The target was an iron-sulfur cluster assembly accessory protein from Corallococcus, or possibly one domain of it.

Target sequence: MRKFHAAAVGADEMQDINTYAVVLAERHDGAGMRLEIQKSLSFDDQDRVGGMDTYCLCTESGACHYGGVTRWMVGESSIEVLLDARASSALGVDGGFQVEVSGQYLPILREALQRLLGT

Its binding site spread across several strands and the neighboring loops and helices. Met14, Ile17, Val23, Met52 and Tyr66 offered nonpolar surface, while Asp12, Asp16, Glu36, Asp44 and Asp47 supplied negative charge. The backbone at Gly62 and Cys64 was available to pair with another strand.

The starting design was a minibinder of 76 residues: MPENIIVSLEPAEGEEDVLKGPVRVIAKIDGKVYELVVDDEELRKLVERLPEKASPDDLRAALKFVILKMIRKALQ

In silico complex, binder last:
């Protein structure tokens, strides 16, 4: 499990570039650990053929992987995202992420993660 | 389709921020490394479409995601 405390949390819908993005960052200056979860707002046939018709996970190393979340939850002070073996290997993490957050971010993250990872 | 893609963005040509100018893209695709500078005009149009009120971290992540999508579509 990759574990960190996110001092910075963002969730933004960017219609002009067809993107919904959630970023949890350990540091405000961009150094340190990060979990980035993004999804196109709409998909075309090229996205479907290429396997890009789902969410994408990225880390601070630049490693990126489409799909592969097996379970997620929002706790009282953290979020948890568990990965299948392919996603775990591709992202260079063992099993998934456990990210501690300030309680003020939990409602935003619950809505965002439901939108990105739900269903 | 590649299984292992690592994409890093750096400011290019003395710029301090990937959001302000040319972007150096370093991509590692199934162990092979590529490095290129993204076209200023196309990147500039992309950056101009990013919302000004979004967090800087979200903007940089979105720029990386757009570039990732471009790379994957080019490899199809």
């Amino acid at each position: 499990m990759r574990k960190f405390h996110a001092a910075a949390v963002g969730a933004d819908e960017m219609q002009d570039i067809n993107t919904y993005a959630v970023v949890l960052a350990e540091r405000h200056d961009g150094a340190g650990m990060r979990l980035e979860i993004q999804k196109s707002l709409s998909f075309d046939d090229q996205d479907r053929v290429g396997g890009m018709d789902t969410y994408c996970l990225c880390t601070e190393s630049g490693a990126c992987h489409y799909g592969g979340v097996t379970r997620w939850m929002v706790g009282e002070s953290s979020i948890e995202v568990l990965l299948d073996a392919r996603a775990s290997s591709a992202l260079g993490v063992d099993g998934g992420f456990q990210v501690e957050v300030s309680g003020q971010y939990l409602p935003i993250l619950r809505e965002a993660l439901q939108r990105l990872l739900g269903t | 389709m590649p299984e292992n893609i690592i994409v890093s963005l750096e400011p290019a040509e003395g710029e301090e921020d990937v959001l302000k100018g040319p972007v150096r893209v370093i991509a590692k695709i199934d162990g092979k490394v590529y490095e290129l500078v993204v076209d200023d005009e196309e990147l500039r149009k992309l950056v101009e479409r990013l919302p000004e009120k979004a967090s800087p971290d979200d903007l940089r992540a979105a720029l990386k995601f757009v570039i990732l999508k471009m790379i994957r579509k080019a490899l199809q």

The binder paired its first strand with that backbone, rested its first helix near target Ile17, and laid its second helix across the site. All structures were computer models, and the effects on binding were predicted from those models, not measured. Each round mutated the baseline, meaning the best binder design up to that point.

## Round 1: positions 5 and 61

Two mutations were combined, isoleucine 5 to phenylalanine and alanine 61 to glycine. Ile5, in the first strand, formed a backbone hydrogen bond with target Cys64. Ala61, in the second helix, touched target Glu36 and bonded through its backbone to target Gln38.

Predicted affinity fell sharply, and the baseline was kept. Both new residues only grazed the target, and the binder loop at Ala54 and Ser55 lost hold of target Asp12. The ring may have disturbed strand pairing, or glycine may have loosened the helix, but their effects could not be separated.

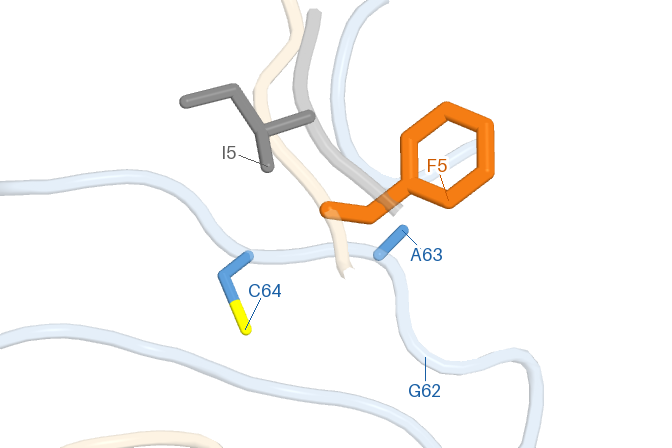
Isoleucine 5 to phenylalanine, with the old side chain in gray, the new one in orange, and target Gly62, Ala63 and Cys64 in blue. Throughout, dashed lines are the polar contacts of just the one model drawn; the discussion ignores those that don't recur across predictions.

## Round 2: position 64

The mutation was lysine 64 to proline. From the second helix, Lys64 formed a salt bridge with target Glu36, lay against Cys58 and sat near the like charge of Arg34.

The variant was expected to be a much weaker binder and was set aside. It could not be placed reliably on the target. Proline lacks a backbone amide hydrogen and probably disrupted the helix.

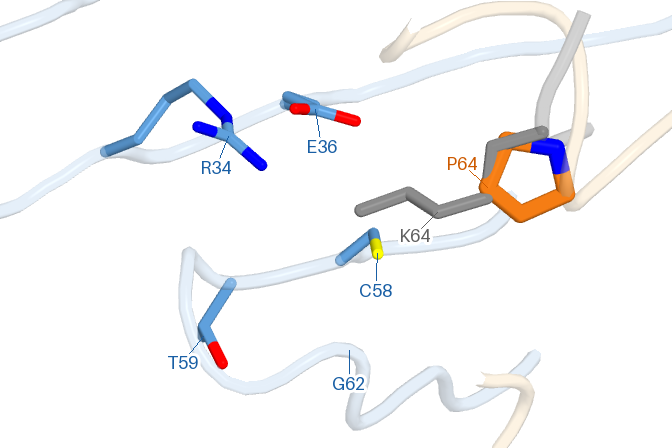
Lysine 64 to proline, beside target Arg34, Glu36 and Cys58.

## Round 3: position 69

This round changed lysine 69 to leucine, replacing a second-helix residue that hydrogen-bonded to target Ser40.

The mutation was predicted to be strongly deleterious and was dropped. No dependable model of the complex emerged. Leucine's side chain cannot hydrogen-bond, so this polar spot may have depended on lysine's particular reach and amino group.

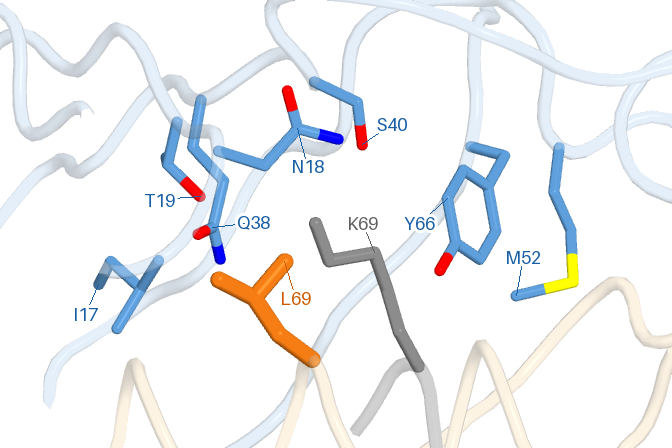
Lysine 69 to leucine, near target Ser40, Met52 and Tyr66.

## Round 4: position 65

Next came phenylalanine 65 to arginine. The ring sat midway along the second helix, against target Thr19, Gln38, Lys39, Cys56 and Tyr66.

Predicted affinity fell, so Phe65 stayed. Arginine still touched target Gln38 and hydrogen-bonded to Thr19 and Ser40, but gave up the packing against Lys39, Cys56 and Tyr66. The added polar bonds apparently could not compensate for a well-fitted ring.

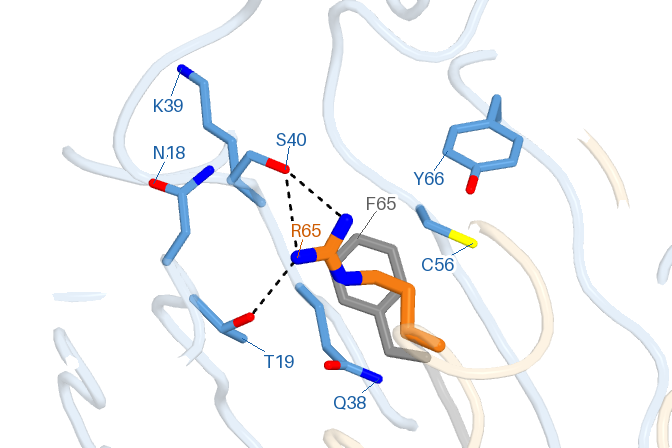
Phenylalanine 65 to arginine, among target Thr19, Gln38, Ser40 and Tyr66.

## Round 5: positions 61 and 69

Alanine 61 to lysine was paired with lysine 69 to arginine. In the baseline, Ala61 contacted target Glu36 and Gln38, and Lys69 bonded to target Ser40.

The pair was expected to give a far weaker binder and was not kept. Its position on the target was uncertain. Lysine may have been too long for alanine's space, or arginine's broad tip may have fitted poorly despite preserving the charge.

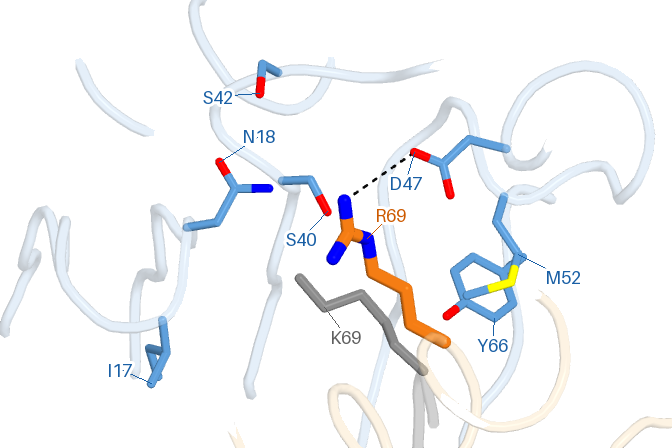
Lysine 69 to arginine, with target Ser40, Asp47 and Met52.

## Round 6: positions 50 and 65

The mutations were leucine 50 to isoleucine and phenylalanine 65 to serine. Leu50, in the first helix, touched target Ile17, while Phe65 covered the patch around target Cys56 and Tyr66.

Predicted affinity dropped steeply, leaving the baseline unchanged. The modelled complex was too uncertain to interpret. Loss of the large ring seemed a likelier cause than the conservative change at position 50, although neither was tested alone.

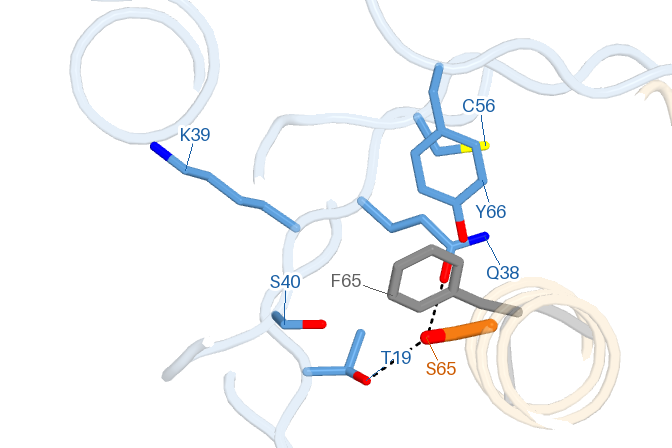
Phenylalanine 65 to serine, facing target Thr19, Gln38, Cys56 and Tyr66.

## Round 7: position 64

This round took lysine 64 to phenylalanine, replacing the side chain that met target Glu36 and Cys58.

The change was predicted to be highly deleterious and was discarded. No trustworthy binding arrangement was found. A rigid, bulky ring was plausibly hard to accommodate beside the charged target residues Arg34 and Glu36.

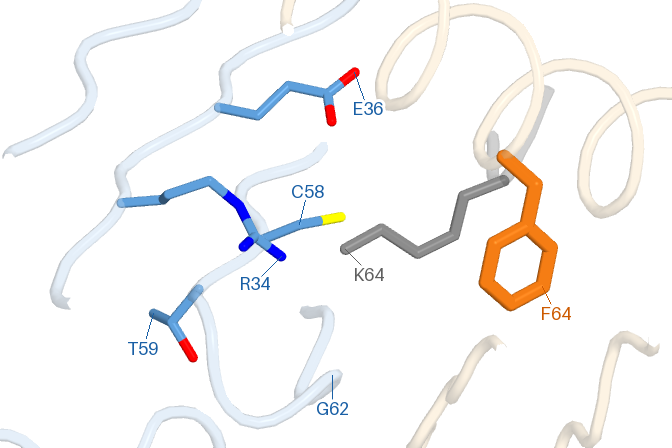
Lysine 64 to phenylalanine, near target Arg34, Glu36 and Cys58.

## Round 8: positions 64 and 73

Lysine 64 to tyrosine accompanied lysine 73 to threonine. Lys64 paired with target Glu36. Lys73, late in the second helix, formed salt bridges with target Asp44 and Asp47 and leaned on Gln46 and Met52.

A much weaker binder was expected, and both lysines stayed. The new contacts could not be assigned with confidence. Aromatic bulk at position 64, lost charge pairing at position 73, or both could have been responsible.

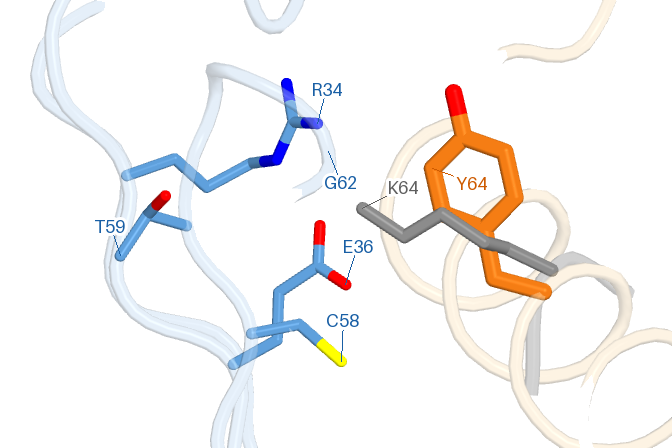
Lysine 64 to tyrosine, alongside target Arg34, Glu36 and Cys58.

## Round 9: positions 54 and 73

This variant combined alanine 54 to leucine with lysine 73 to alanine. Ala54, in the loop between the helices, touched target Asp12, and Lys73 bridged target Asp44 and Asp47.

Predicted affinity declined, and neither mutation was retained. Leu54 reached target Met14 as well as Asp12, but Ala73 merely brushed target Gln46. Binder Ser55, Asp57 and Asp58 also lost contacts. The missing salt bridges probably outweighed the added packing, though leucine may itself have shifted the loop.

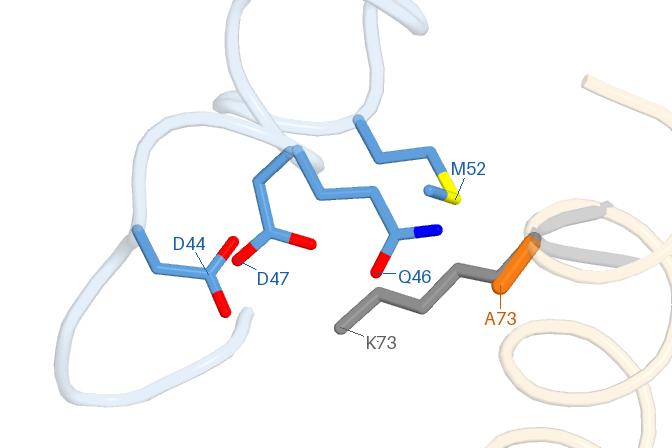
Lysine 73 to alanine, with target Asp44, Gln46, Asp47 and Met52.

## Round 10: position 62

The mutation was alanine 62 to glutamate. Ala62, in the second helix, lay against target Met14 and made a backbone hydrogen bond to target Gln38.

This was predicted to be severely deleterious, so alanine remained. The binder had no reliable placement. A longer, charged side chain probably lacked both room and a partner at this close approach.

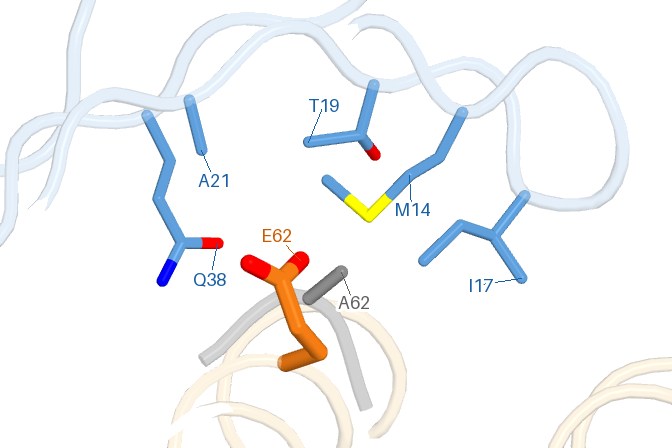
Alanine 62 to glutamate, among target Met14, Thr19, Ala21 and Gln38.

## Round 11: position 4

Just before the first strand, this round changed asparagine 4 to tyrosine. Asn4 had only marginal contact with target Ala90.

The variant was expected to be a weaker binder and was not adopted. Tyr4 settled against target Ala90, and binder Lys69 gained a salt bridge with target Asp47. However, binder Asp58 and Gln76 lost hydrogen bonds to target Asp12 and Gln46, respectively, suggesting that the ring had shifted the fit elsewhere.

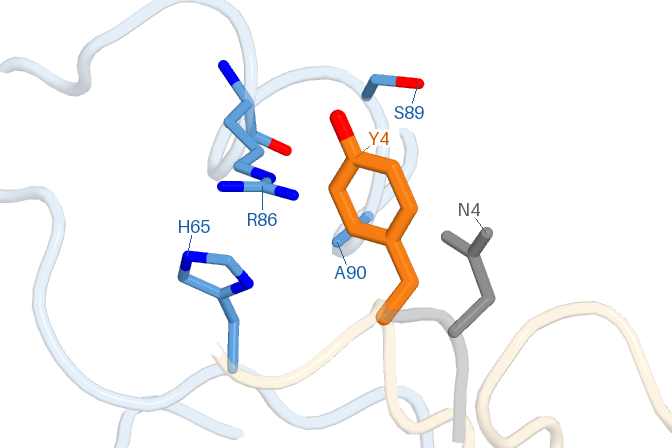
Asparagine 4 to tyrosine, near target His65, Arg86 and Ala90.

## Round 12: position 8

Within the first strand, this round changed serine 8 to asparagine. Ser8 scarcely reached target Ser61.

Predicted affinity rose, and the variant became the baseline. Asn8 hydrogen-bonded to the backbone of target Ser61, although binder Ser55 and Asp58 lost bonds to target Asp12 and Ala11, respectively. The longer amide side chain probably helped by extending the bonding alongside the paired strands.

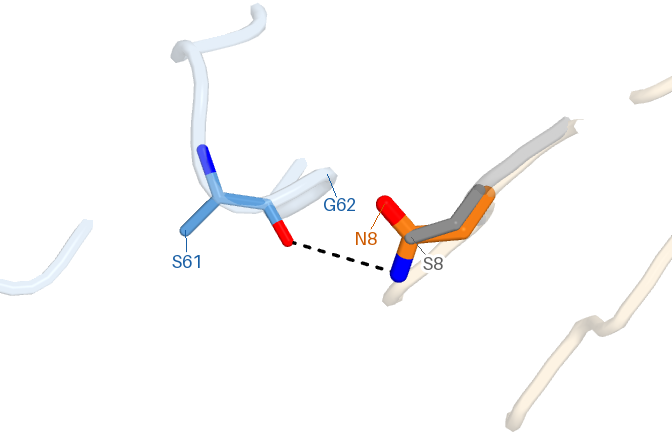
Serine 8 to asparagine, beside target Ser61 and Gly62.

## Round 13: positions 46 and 58

Leucine 46 to glycine came with aspartate 58 to threonine. Leu46, in the first helix, touched target Ile17. Asp58, early in the second helix, lay against target Gly10, Val23 and the similarly charged Asp12.

The pair was predicted to be beneficial, and both mutations entered the baseline. Thr58 hydrogen-bonded to target Asp12 and added contact with Ala21, while binder Ser55 regained its bond to Asp12. Gly46 made little contact. Relief of charge repulsion was a plausible explanation, but neither mutation was tested separately.

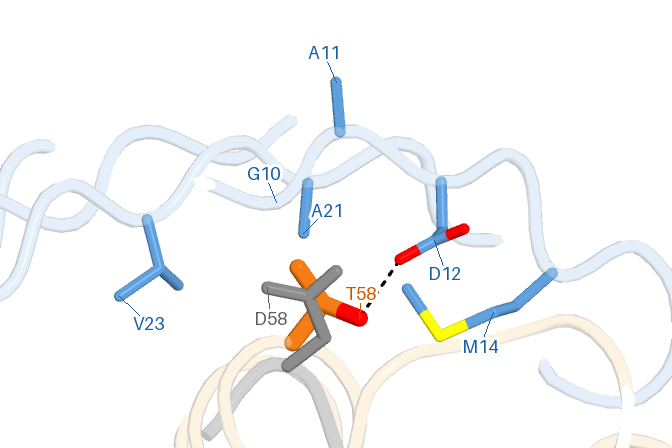
Aspartate 58 to threonine, with target Gly10, Asp12, Ala21 and Val23.

## Round 14: position 64

The mutation was lysine 64 to glutamine. Lys64 still paired with target Glu36, touched Cys58 and lay close to Arg34.

Predicted affinity was essentially unchanged, and the baseline kept lysine. Gln64 only skimmed target Glu36, Cys58 and Cys64. Losing the attraction to Glu36 may have been offset by losing the repulsion from Arg34. This suggested that proline and the aromatic rings had fared poorly because of shape more than charge.

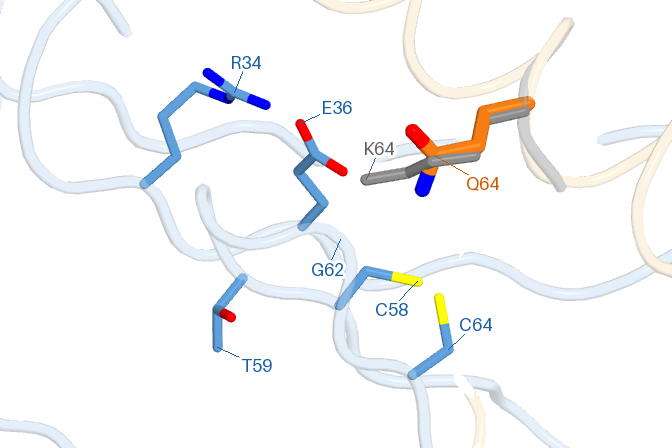
Lysine 64 to glutamine, near target Arg34, Glu36, Cys58 and Cys64.

## Round 15: position 6

Next came isoleucine 6 to glutamine, at a first-strand position that rested on target Gly62.

The mutation was predicted to be neutral and was not carried forward. Gln6 touched target Gly62 and Ala63, while small gains and losses appeared elsewhere. Because strands pair through their backbones, the side chain here may have mattered little.

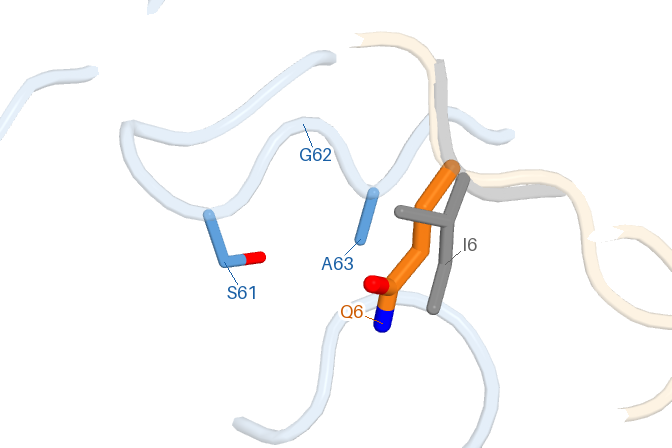
Isoleucine 6 to glutamine, alongside target Ser61, Gly62 and Ala63.

## Round 16: position 5

This round changed isoleucine 5 to tyrosine. In this baseline, Ile5 shared a backbone hydrogen bond with target Cys64 and nestled against Cys64 and Tyr66.

The variant was expected to bind about equally well, so isoleucine stayed. Tyr5 reproduced the same contacts. An aromatic ring could apparently fit here, which cast suspicion on glycine 61 in round 1, although both the ring and the baseline differed.

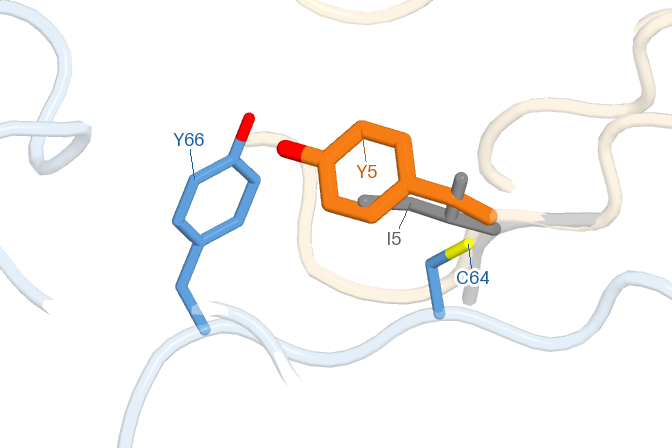
Isoleucine 5 to tyrosine, beside target Cys64 and Tyr66.

## Round 17: position 72

The mutation was arginine 72 to leucine. Near the end of the second helix, Arg72 hydrogen-bonded to the backbone of target Gly50 and lay across Met52 and Tyr66.

A stronger binder was expected, and Leu72 joined the baseline. Leucine gave up the hydrogen bond but kept both packing partners, and binder Met1 gained contact with target Tyr66. This largely nonpolar patch probably suited a compact hydrocarbon better than a flexible, charged side chain.

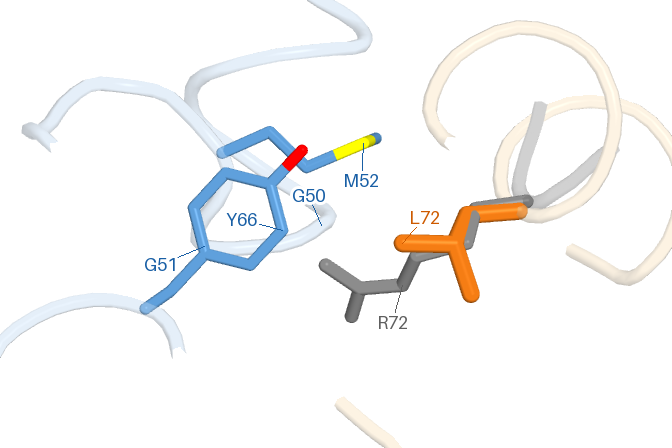
Arginine 72 to leucine, with target Gly50, Met52 and Tyr66.

## Round 18: position 51

This round changed proline 51 to arginine in the first helix. Pro51 had no consistent contact with the target in this baseline.

Predicted affinity rose, and the mutation was kept. Arg51 likewise found no lasting partner, so direct contacts did not explain the gain. Elsewhere, binder Lys53 formed a salt bridge with target Asp16, and binder Val66 met target Ile17. Removing proline may have made the helix more regular and better positioned these residues.

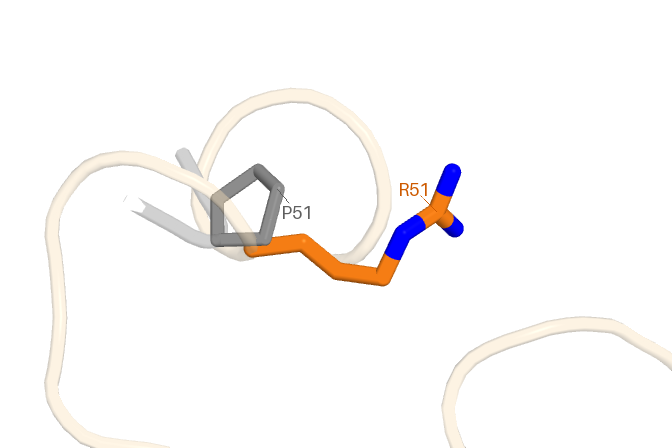
Proline 51 to arginine, with no target residue near enough to be shown.

## The final design

The best design came from round 18 and carried Asn8, Gly46, Arg51, Thr58 and Leu72. It was expected to be a much stronger binder than the starting design, and its interface was modelled with confidence.

Final sequence: MPENIIVNLEPAEGEEDVLKGPVRVIAKIDGKVYELVVDDEELRKGVERLREKASPDTLRAALKFVILKMILKALQ

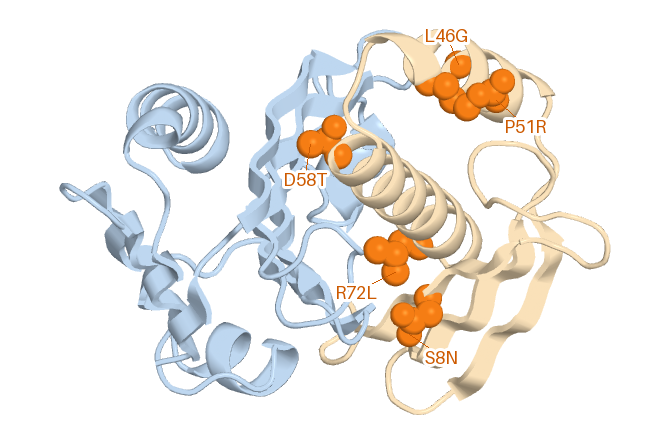
The final complex, with the target in pale blue, the binder in pale orange, and side chains that differ from the start as orange spheres.

## What the predictions favored

The predictions favored a binder strand whose positions 5 and 7 paired with the backbone of target Cys64 and Gly62, with asparagine at position 8 reaching target Ser61. Binder positions 5 and 6 tolerated tyrosine and glutamine, respectively.

The second helix carried most of the interface. Its preferred packing residues were an aromatic Phe65 and an aliphatic Leu72, both against target Tyr66. Lysines at binder positions 69 and 73 suited the polar patch of target Ser40, Asp44 and Asp47. Small alanines were favored at binder positions 61 and 62, and an uncharged hydrogen-bonding residue at 58, although the evidence for 58, 61 and 73 came only from paired mutations. Position 64 accepted a flexible polar side chain, either lysine or glutamine.

The binder features to avoid, by these predictions, were proline at helical positions 51 and 64, aromatic bulk at 4 and 64, glutamate at 62, and loss of the ring at 65 or the lysines at 69 and 73.